# Substitutions in a nanobody against a STAS/SEC14 domain-containing protein

The starting design was a nanobody that lay against a largely helical surface of its target, a STAS/SEC14 domain-containing protein from Oceanicoccus sagamiensis. Every structure and outcome here came from computation, and nothing was measured.

Target sequence: MLKLKPPKLVVLMSIKSVWESKHQLYNLYLGKVGVDDLIEATLHFSGSAKADDLHTIICDWTLADIADMTVADLDRLVAHVGAWAKTSPDVKQAVVMPGDESRQGLASMYGFLSDNLPWQVEVFASLEEARAWLDA

Starting nanobody: QVQLQESGGGLVQAGGSLRLSCAASGYTDIIDATGWYRQAPGKEREFVAAIFQNGNTFYADSVKGRFTISRDNAKNTVYLQMNSLKPEDTAVYYCAARPRRSGRRSYWGQGTQVTVSS

The predicted pose of the binder on its target:
Amino acid sequence: MLKLKPPKLVVLMSIKSVWESKHQLYNLYLGKVGVDDLIEATLHFSGSAKADDLHTIICDWTLADIADMTVADLDRLVAHVGAWAKTSPDVKQAVVMPGDESRQGLASMYGFLSDNLPWQVEVFASLEEARAWLDA
Amino acid sequence: QVQLQESGGGLVQAGGSLRLSCAASGYTDIIDATGWYRQAPGKEREFVAAIFQNGNTFYADSVKGRFTISRDNAKNTVYLQMNSLKPEDTAVYYCAARPRRSGRRSYWGQGTQVTVSS
């Protein structure tokens, strides 16, 4: 019967990104995502020419494994997001995190930690709710 | 609209204890988390501790084992028990409450001064 997959599959790919318009970035997180990947993505997008027109970001964690994510990791991430927010302050960031209380708790902690930043950060259980909030 | 009123700050000697309170009133939103931040002069505001509606707690590494956050639902009050205080804990402490509803920033208290003398 079933053999377990080796852990190596978790390292293959973590973030797929799509500019859905000149104002909206969609990020899909896949499998196990480490804070260093998130920081690298933050630095990449903040340095992009498209960041000048950015107003909305969807961070979709539906397919992501965050079991190893810690509050210290979130604090590091928020420092880098904070640097980005100084140059792109007019942003709504929708975090899509379906799942149990543990997953939703960590997403809410990110929102709490980012509350000092000029961005509006909100956590949703579904992509549909997130898009409704962004269109409002 | 939620209003937050902080109390319990003051002057204390190193090694001492203080208990901060954050009383909430005027509920129209569901509050997902309540917590504490602090800001020392010339420094950025930093996270201290938070308690979520389900009872989960989170602490900054610098205060783990010394500070305890708790909640009394009957009084709509969140407490921060601060033990083994050090001079580096000197700061203005702010209570913040994050609503579950989208598009809203956290509610913030006015801040209460904690001064730890050596």
């Amino acid at each position: 019967m079933l053999k377990l997959k080796p852990p190596k599959l978790v390292v293959l790919m973590s973030i797929k990104s799509v500019w859905e318009s000149k104002h909206q970035l969609y990020n899909l997180y896949l499998g196990k995502v480490g804070v260093d990947d998130l920081i690298e993505a933050t630095l990449h997008f903040s340095g992009s020419a498209k960041a000048d027109d950015l107003h909305t970001i969807i961070c979709d964690w539906t397919l992501a494994d965050i079991a190893d994510m810690t509050v210290a990791d979130l604090d590091r991430l928020v420092a880098h997001v904070g640097a980005w927010a100084k140059t792109s302050p007019d942003v709504k960031q929708a975090v899509v995190m379906p799942g149990d209380e543990s997953r939703q708790g960590l997403a809410s902690m990110y929102g709490f930690l980012s509350d000092n930043l000029p961005w509006q950060v909100e956590v949703f259980a579904s992509l549909e709710e997130a898009r409704a909030w962004l269109d409002a | 609209q939620v209003q937050l009123q902080e109390s319990g700050g003051g002057l204390v000697q190193a090694g001492g204890s203080l208990r901060l309170s954050c009383a909430a009133s005027g509920y129209t939103d569901i509050i997902d988390a309540t917590g504490w931040y602090r800001q020392a002069p010339g420094k950025e505001r930093e996270f201290v501790a938070a308690i979520f509606q389900n009872g989960n707690t989170f602490y900054a590494d610098s205060v783990k084992g010394r500070f305890t956050i708790s909640r009394d639902n009957a009084k709509n009050t969140v407490y921060l028990q601060m033990n083994s205080l050090k001079p580096e804990d000197t700061a203005v402490y702010y209570c913040a409450a994050r609503p579950r509803r989208s598009g809203r920033r956290s509610y913030w208290g006015q801040g209460t001064q904690v001064t730890v003398s050596s």

Residues are numbered sequentially along each chain, without an antibody numbering scheme.

The target's Phe112 sat among the binder's Ala33 in CDR1, Ala50 in CDR2, and framework residues Tyr37 and Phe47. The nearby target residue Met109 met the binder's Phe47, Phe52 and Phe58. Beside this hydrophobic patch, CDR3 supplied polar contacts: its Arg98 formed salt bridges with target Asp115 and Glu122, while its Ser102, Arg105 and Ser106 made hydrogen bonds.

In each round, one substitution was made in the best design so far, called the incumbent, and the two were compared.

## Round 1: p.Ser102Ile

The CDR3 substitution p.Ser102Ile was superior to the starting design by the score and became the incumbent. Serine had touched target Glu122 and Trp133, hydrogen bonding to the latter. Isoleucine gave up that bond but kept both neighbours. Its larger nonpolar surface probably suited the tryptophan ring better than a small hydroxyl did.

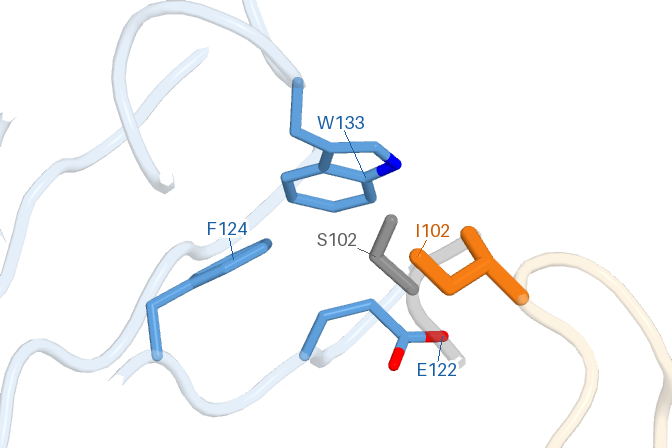
Binder p.Ser102Ile, with the old side chain in gray, the new one in orange, and target Glu122, Phe124 and Trp133 in blue. Dashes in these pictures mark polar contacts in a single prediction; the text counts only contacts that most of the models share.

## Round 2: p.Ala96Val

At the base of CDR3, p.Ala96Val proved superior by the score and was carried forward. Both alanine and valine only grazed target Phe112, so the contacts did not explain the gain. Valine may have filled space near the ring or steadied the loop.

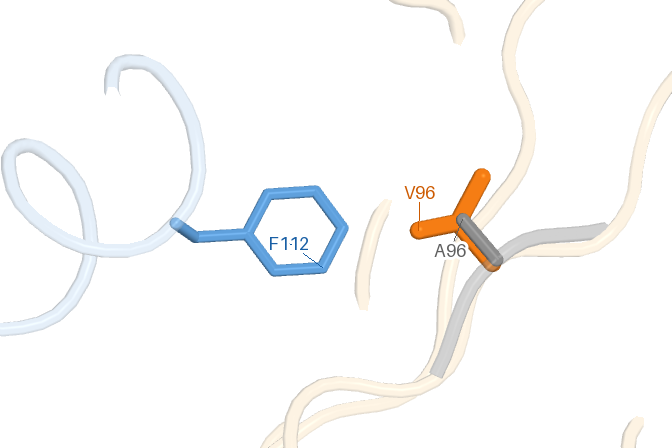
Binder p.Ala96Val beside target Phe112.

## Round 3: p.Arg105Asn

By the score, p.Arg105Asn in CDR3 was far inferior, and the incumbent stayed. Arginine had hydrogen bonded to the target backbone at Asp115, Leu117 and Pro118, whereas the variant could not be placed on the target reliably. Asparagine can also donate hydrogen bonds, but it is uncharged and may have been too short to reach those carbonyls.

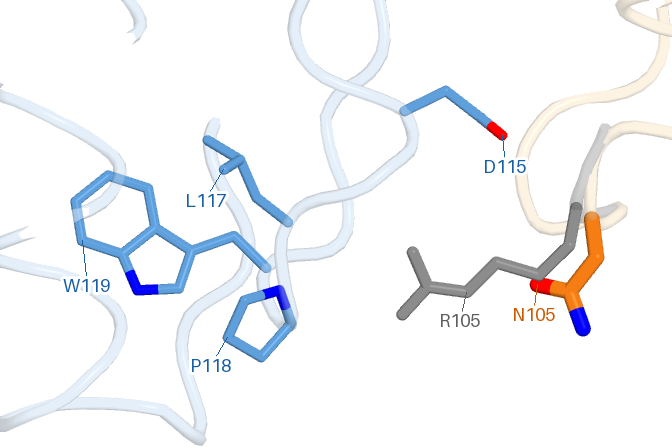
Binder p.Arg105Asn, laid onto the earlier design's pose, with target Asp115, Leu117, Pro118 and Trp119.

## Round 4: p.Val96Asp

The substitution p.Val96Asp gave a far inferior design by the score and was dropped. Valine had made light contact with target Phe112; with aspartate, no dependable arrangement of the complex emerged. Since alanine and valine were both accommodated, the likely cost was burying a negative charge near an aromatic ring and the target's acidic Asp115.

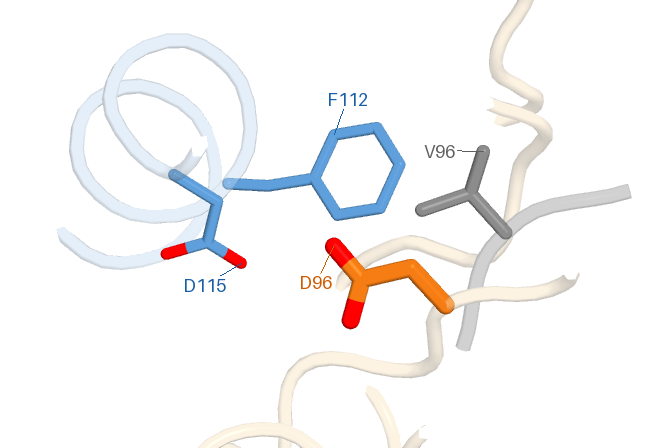
Binder p.Val96Asp with target Phe112 and Asp115.

## Round 5: p.Ser106Leu

With p.Ser106Leu in CDR3, the design was about level with the incumbent by the score, so serine remained. Serine had hydrogen bonded to target Asp115 through both backbone and side chain. Leucine kept the backbone bond and rested against target Phe112 and Asp115. Meanwhile, the binder's Arg98 lost its salt bridge to Asp115 and its bonds to the target backbone at Gly111 and Val121. The added packing may have roughly offset these polar losses.

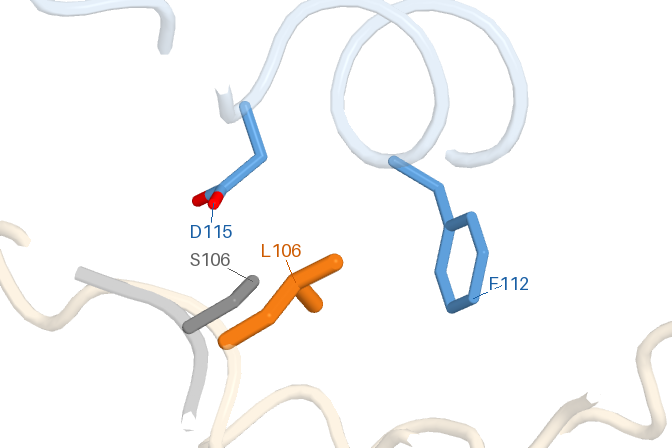
Binder p.Ser106Leu with target Phe112 and Asp115.

## Round 6: p.Phe52Ile

In CDR2, p.Phe52Ile was superior by the score and joined Val96 and Ile102 in the incumbent. Phenylalanine had contacted target Ser108, Met109 and Phe112. Isoleucine lay against target Gly105 and Met109, and the binder's Phe58 lost its own contact with Gly105. A compact, branched side chain may have fitted this stretch of helix more easily than a broad ring, while keeping the contact hydrophobic.

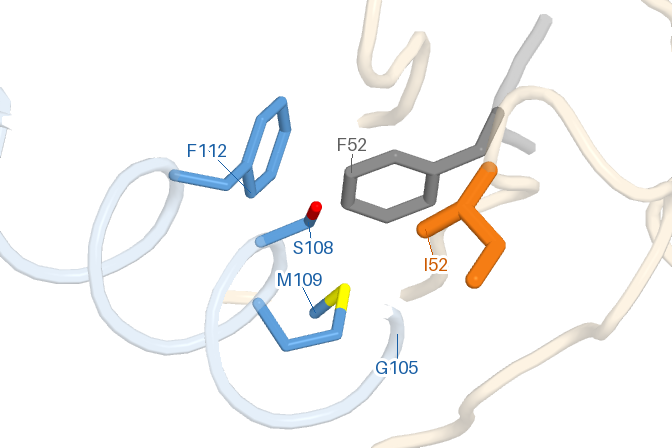
Binder p.Phe52Ile with target Gly105, Ser108, Met109 and Phe112.

## Round 7: p.Arg105Asn

Repeated in the new incumbent, p.Arg105Asn was again far inferior by the score and was discarded. Here arginine had bonded to the backbone of target Asp115, whereas asparagine held no lasting contact. The neighbouring binder residue Ser106 also lost its backbone bond to Asp115. Binder Tyr37 gained a bond to the backbone of target Phe112, evidently too little to compensate. Arginine thus seemed to help hold this part of CDR3 against the target.

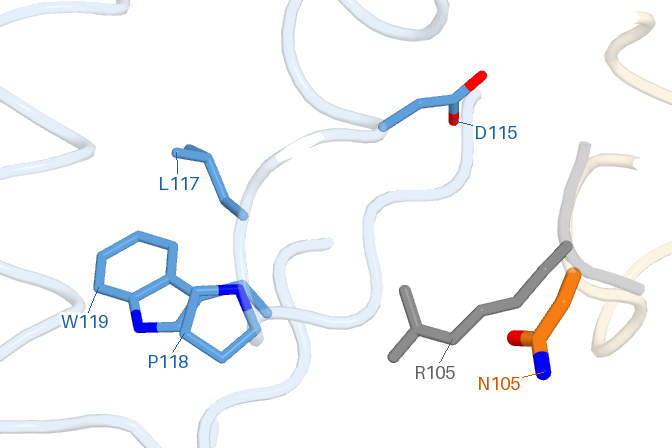
Binder p.Arg105Asn with target Asp115, Leu117, Pro118 and Trp119.

## Round 8: p.Arg98Glu

The charge reversal p.Arg98Glu left the design far inferior by the score, and arginine was retained. It had paired with target Asp115 and Glu122, bonded to the backbone of Gly111 and Val121, and leaned on Gly111 and Phe112. The glutamate variant had no trustworthy predicted placement. A carboxylate would be expected to repel both acidic residues, and it cannot donate hydrogen bonds to backbone carbonyls.

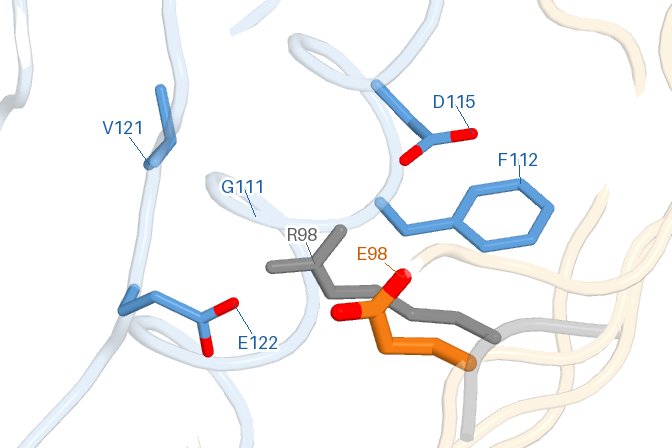
Binder p.Arg98Glu with target Gly111, Phe112, Asp115, Val121 and Glu122.

## Round 9: p.Ile52His

The variant carrying p.Ile52His was far inferior by the score and was set aside. Isoleucine had covered target Gly105 and Met109, but histidine left the binder's position uncertain. Size alone was an unlikely cause, because the larger phenylalanine had been accommodated. More plausibly, the polar imidazole ring suited this nonpolar surface poorly.

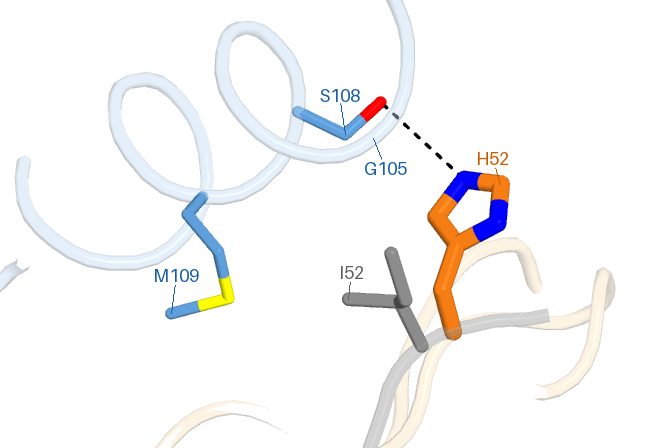
Binder p.Ile52His with target Gly105, Ser108 and Met109.

## Round 10: p.Arg100Pro

Within CDR3, p.Arg100Pro was far inferior by the score, leaving the incumbent in place. Neither residue touched the target consistently, and the changes appeared further along the loop. Binder Ile102 lost its packing against target Glu122, Phe124 and Trp133, while binder Arg101 came to lie on Phe124. Proline restricts backbone geometry, so it probably reshaped the loop and displaced the isoleucine.

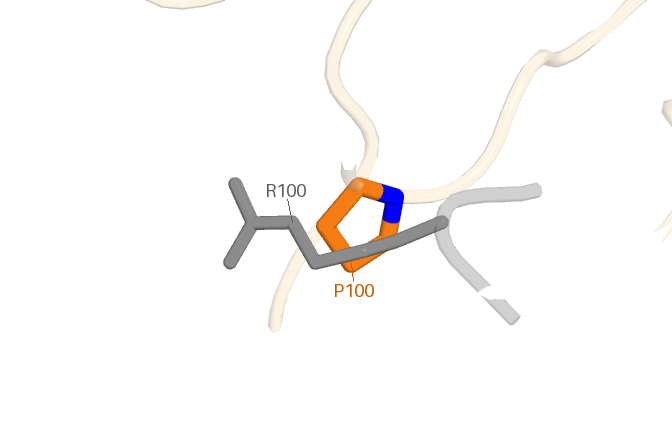
Binder p.Arg100Pro, with no target residue close enough to be drawn.

## Round 11: p.Gln53Ser

The score was essentially unchanged by p.Gln53Ser, which was not adopted. Neither glutamine nor serine at this CDR2 position made a persistent target contact, consistent with a side chain that contributed little to the interface.

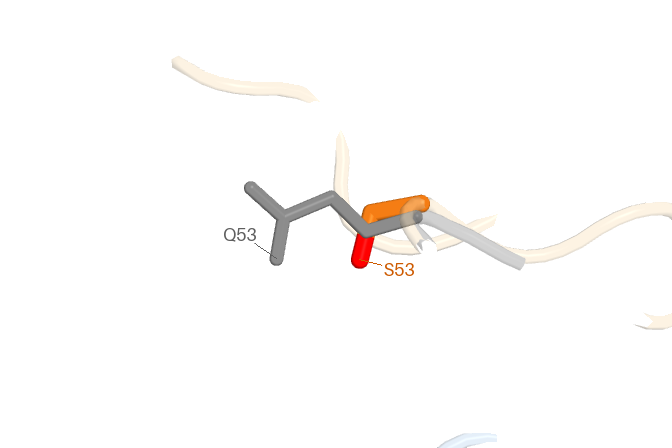
Binder p.Gln53Ser, with no target residue near enough to appear.

## Round 12: p.Arg98Thr

Introducing p.Arg98Thr made the design far inferior by the score, and the incumbent stood. Arginine's salt bridges to target Asp115 and Glu122, along with its backbone bonds and packing, gave way to a complex that could not be modelled with confidence. Threonine is neutral, so repulsion alone could not account for both results at this position. The site appeared to need arginine's reach, positive charge or hydrogen bond donors, perhaps all together.

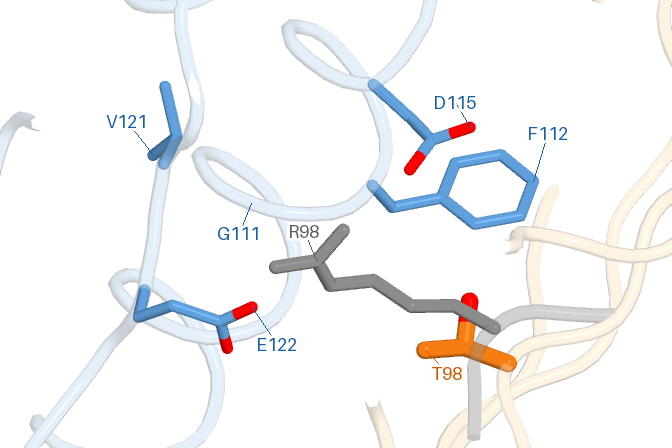
Binder p.Arg98Thr, laid onto the earlier design's pose, with target Gly111, Phe112, Asp115, Val121 and Glu122.

## Round 13: p.Asn54Gln

The CDR2 substitution p.Asn54Gln was comparable to the incumbent by the score and was not kept. Asparagine had only brushed target Glu101, and the longer glutamine settled against it. This extra contact, apparently at the rim of the interface, brought no clear benefit.

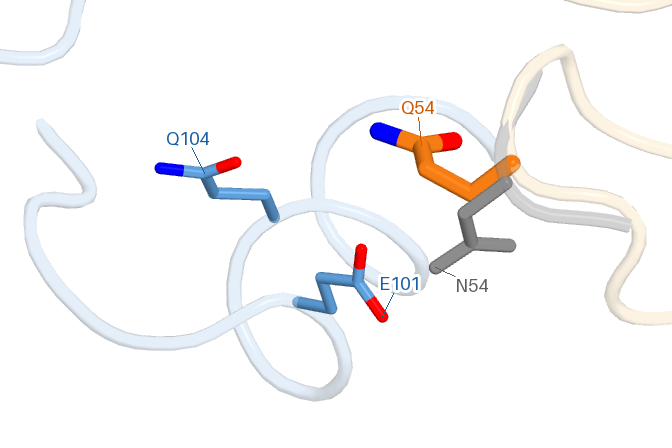
Binder p.Asn54Gln with target Glu101 and Gln104.

## Round 14: p.Asn54Arg

At the same position, p.Asn54Arg was neither clearly superior nor inferior by the score, so asparagine stayed. Arginine turned the glancing contact with target Glu101 into packing and a salt bridge, and binder Asp32 gained a hydrogen bond to target Ser108. Exposed salt bridges often yield little because water already solvates both charges, which may explain why all three side chains fared alike.

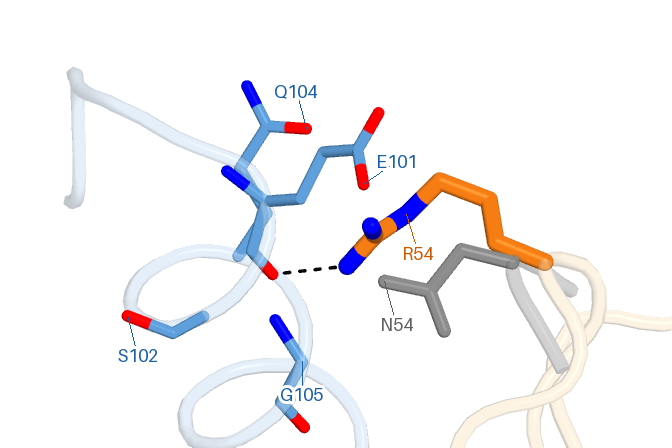
Binder p.Asn54Arg with target Glu101, Ser102, Gln104 and Gly105.

## Round 15: p.Ala50Val

Judged by the score, p.Ala50Val in CDR2 was far inferior and was rejected. Alanine had fitted against target Met109 and Phe112, but the valine variant found no convincing position on the target. There was probably no room for two more methyl groups. The same exchange had helped at binder position 96, where alanine had scarcely reached the target.

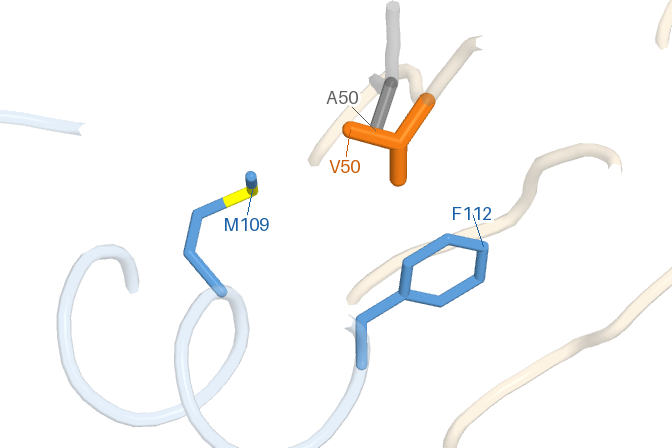
Binder p.Ala50Val with target Met109 and Phe112.

## The final design: p.Phe52Ile, p.Ala96Val and p.Ser102Ile

The best design overall was the incumbent established in round 6. It was far superior to the starting nanobody by the score, and its interface was predicted with confidence.

Final nanobody: QVQLQESGGGLVQAGGSLRLSCAASGYTDIIDATGWYRQAPGKEREFVAAIIQNGNTFYADSVKGRFTISRDNAKNTVYLQMNSLKPEDTAVYYCVARPRRIGRRSYWGQGTQVTVSS

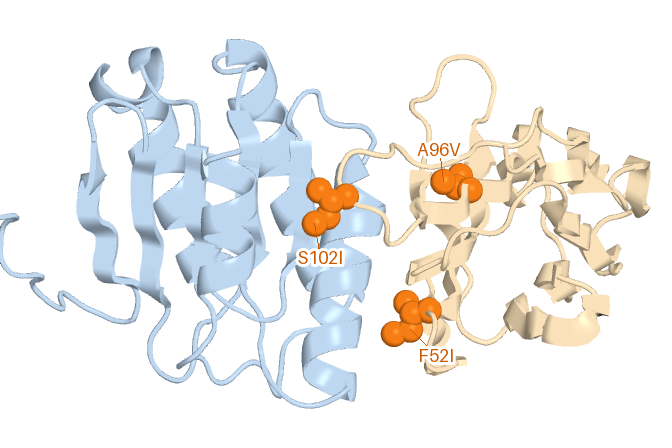
The whole final complex, with the target in pale blue, the binder in pale orange, and side chains that differ from the start as orange spheres.

## What this target wants from a binder

The predictions favored a closely fitted hydrophobic surface around target Met109 and Phe112. On the binder, this meant a small alanine at position 50 and branched nonpolar residues at 52 and 96, supported by Ala33, Tyr37, Phe47 and Phe58, which were never varied. They also favored isoleucine at binder position 102, against target Glu122, Phe124 and Trp133.

Among polar contacts, the predictions favored the binder's long, positive Arg98 between target Asp115 and Glu122, and its Arg105 reaching the target backbone. Binder positions 53, 54 and 106 tolerated the substitutions tried, without clear gain. The changes to avoid for predicted binding were extra bulk at 50, a polar ring at 52, negative charge at 96, proline at 100, and loss of the arginine at either 98 or 105.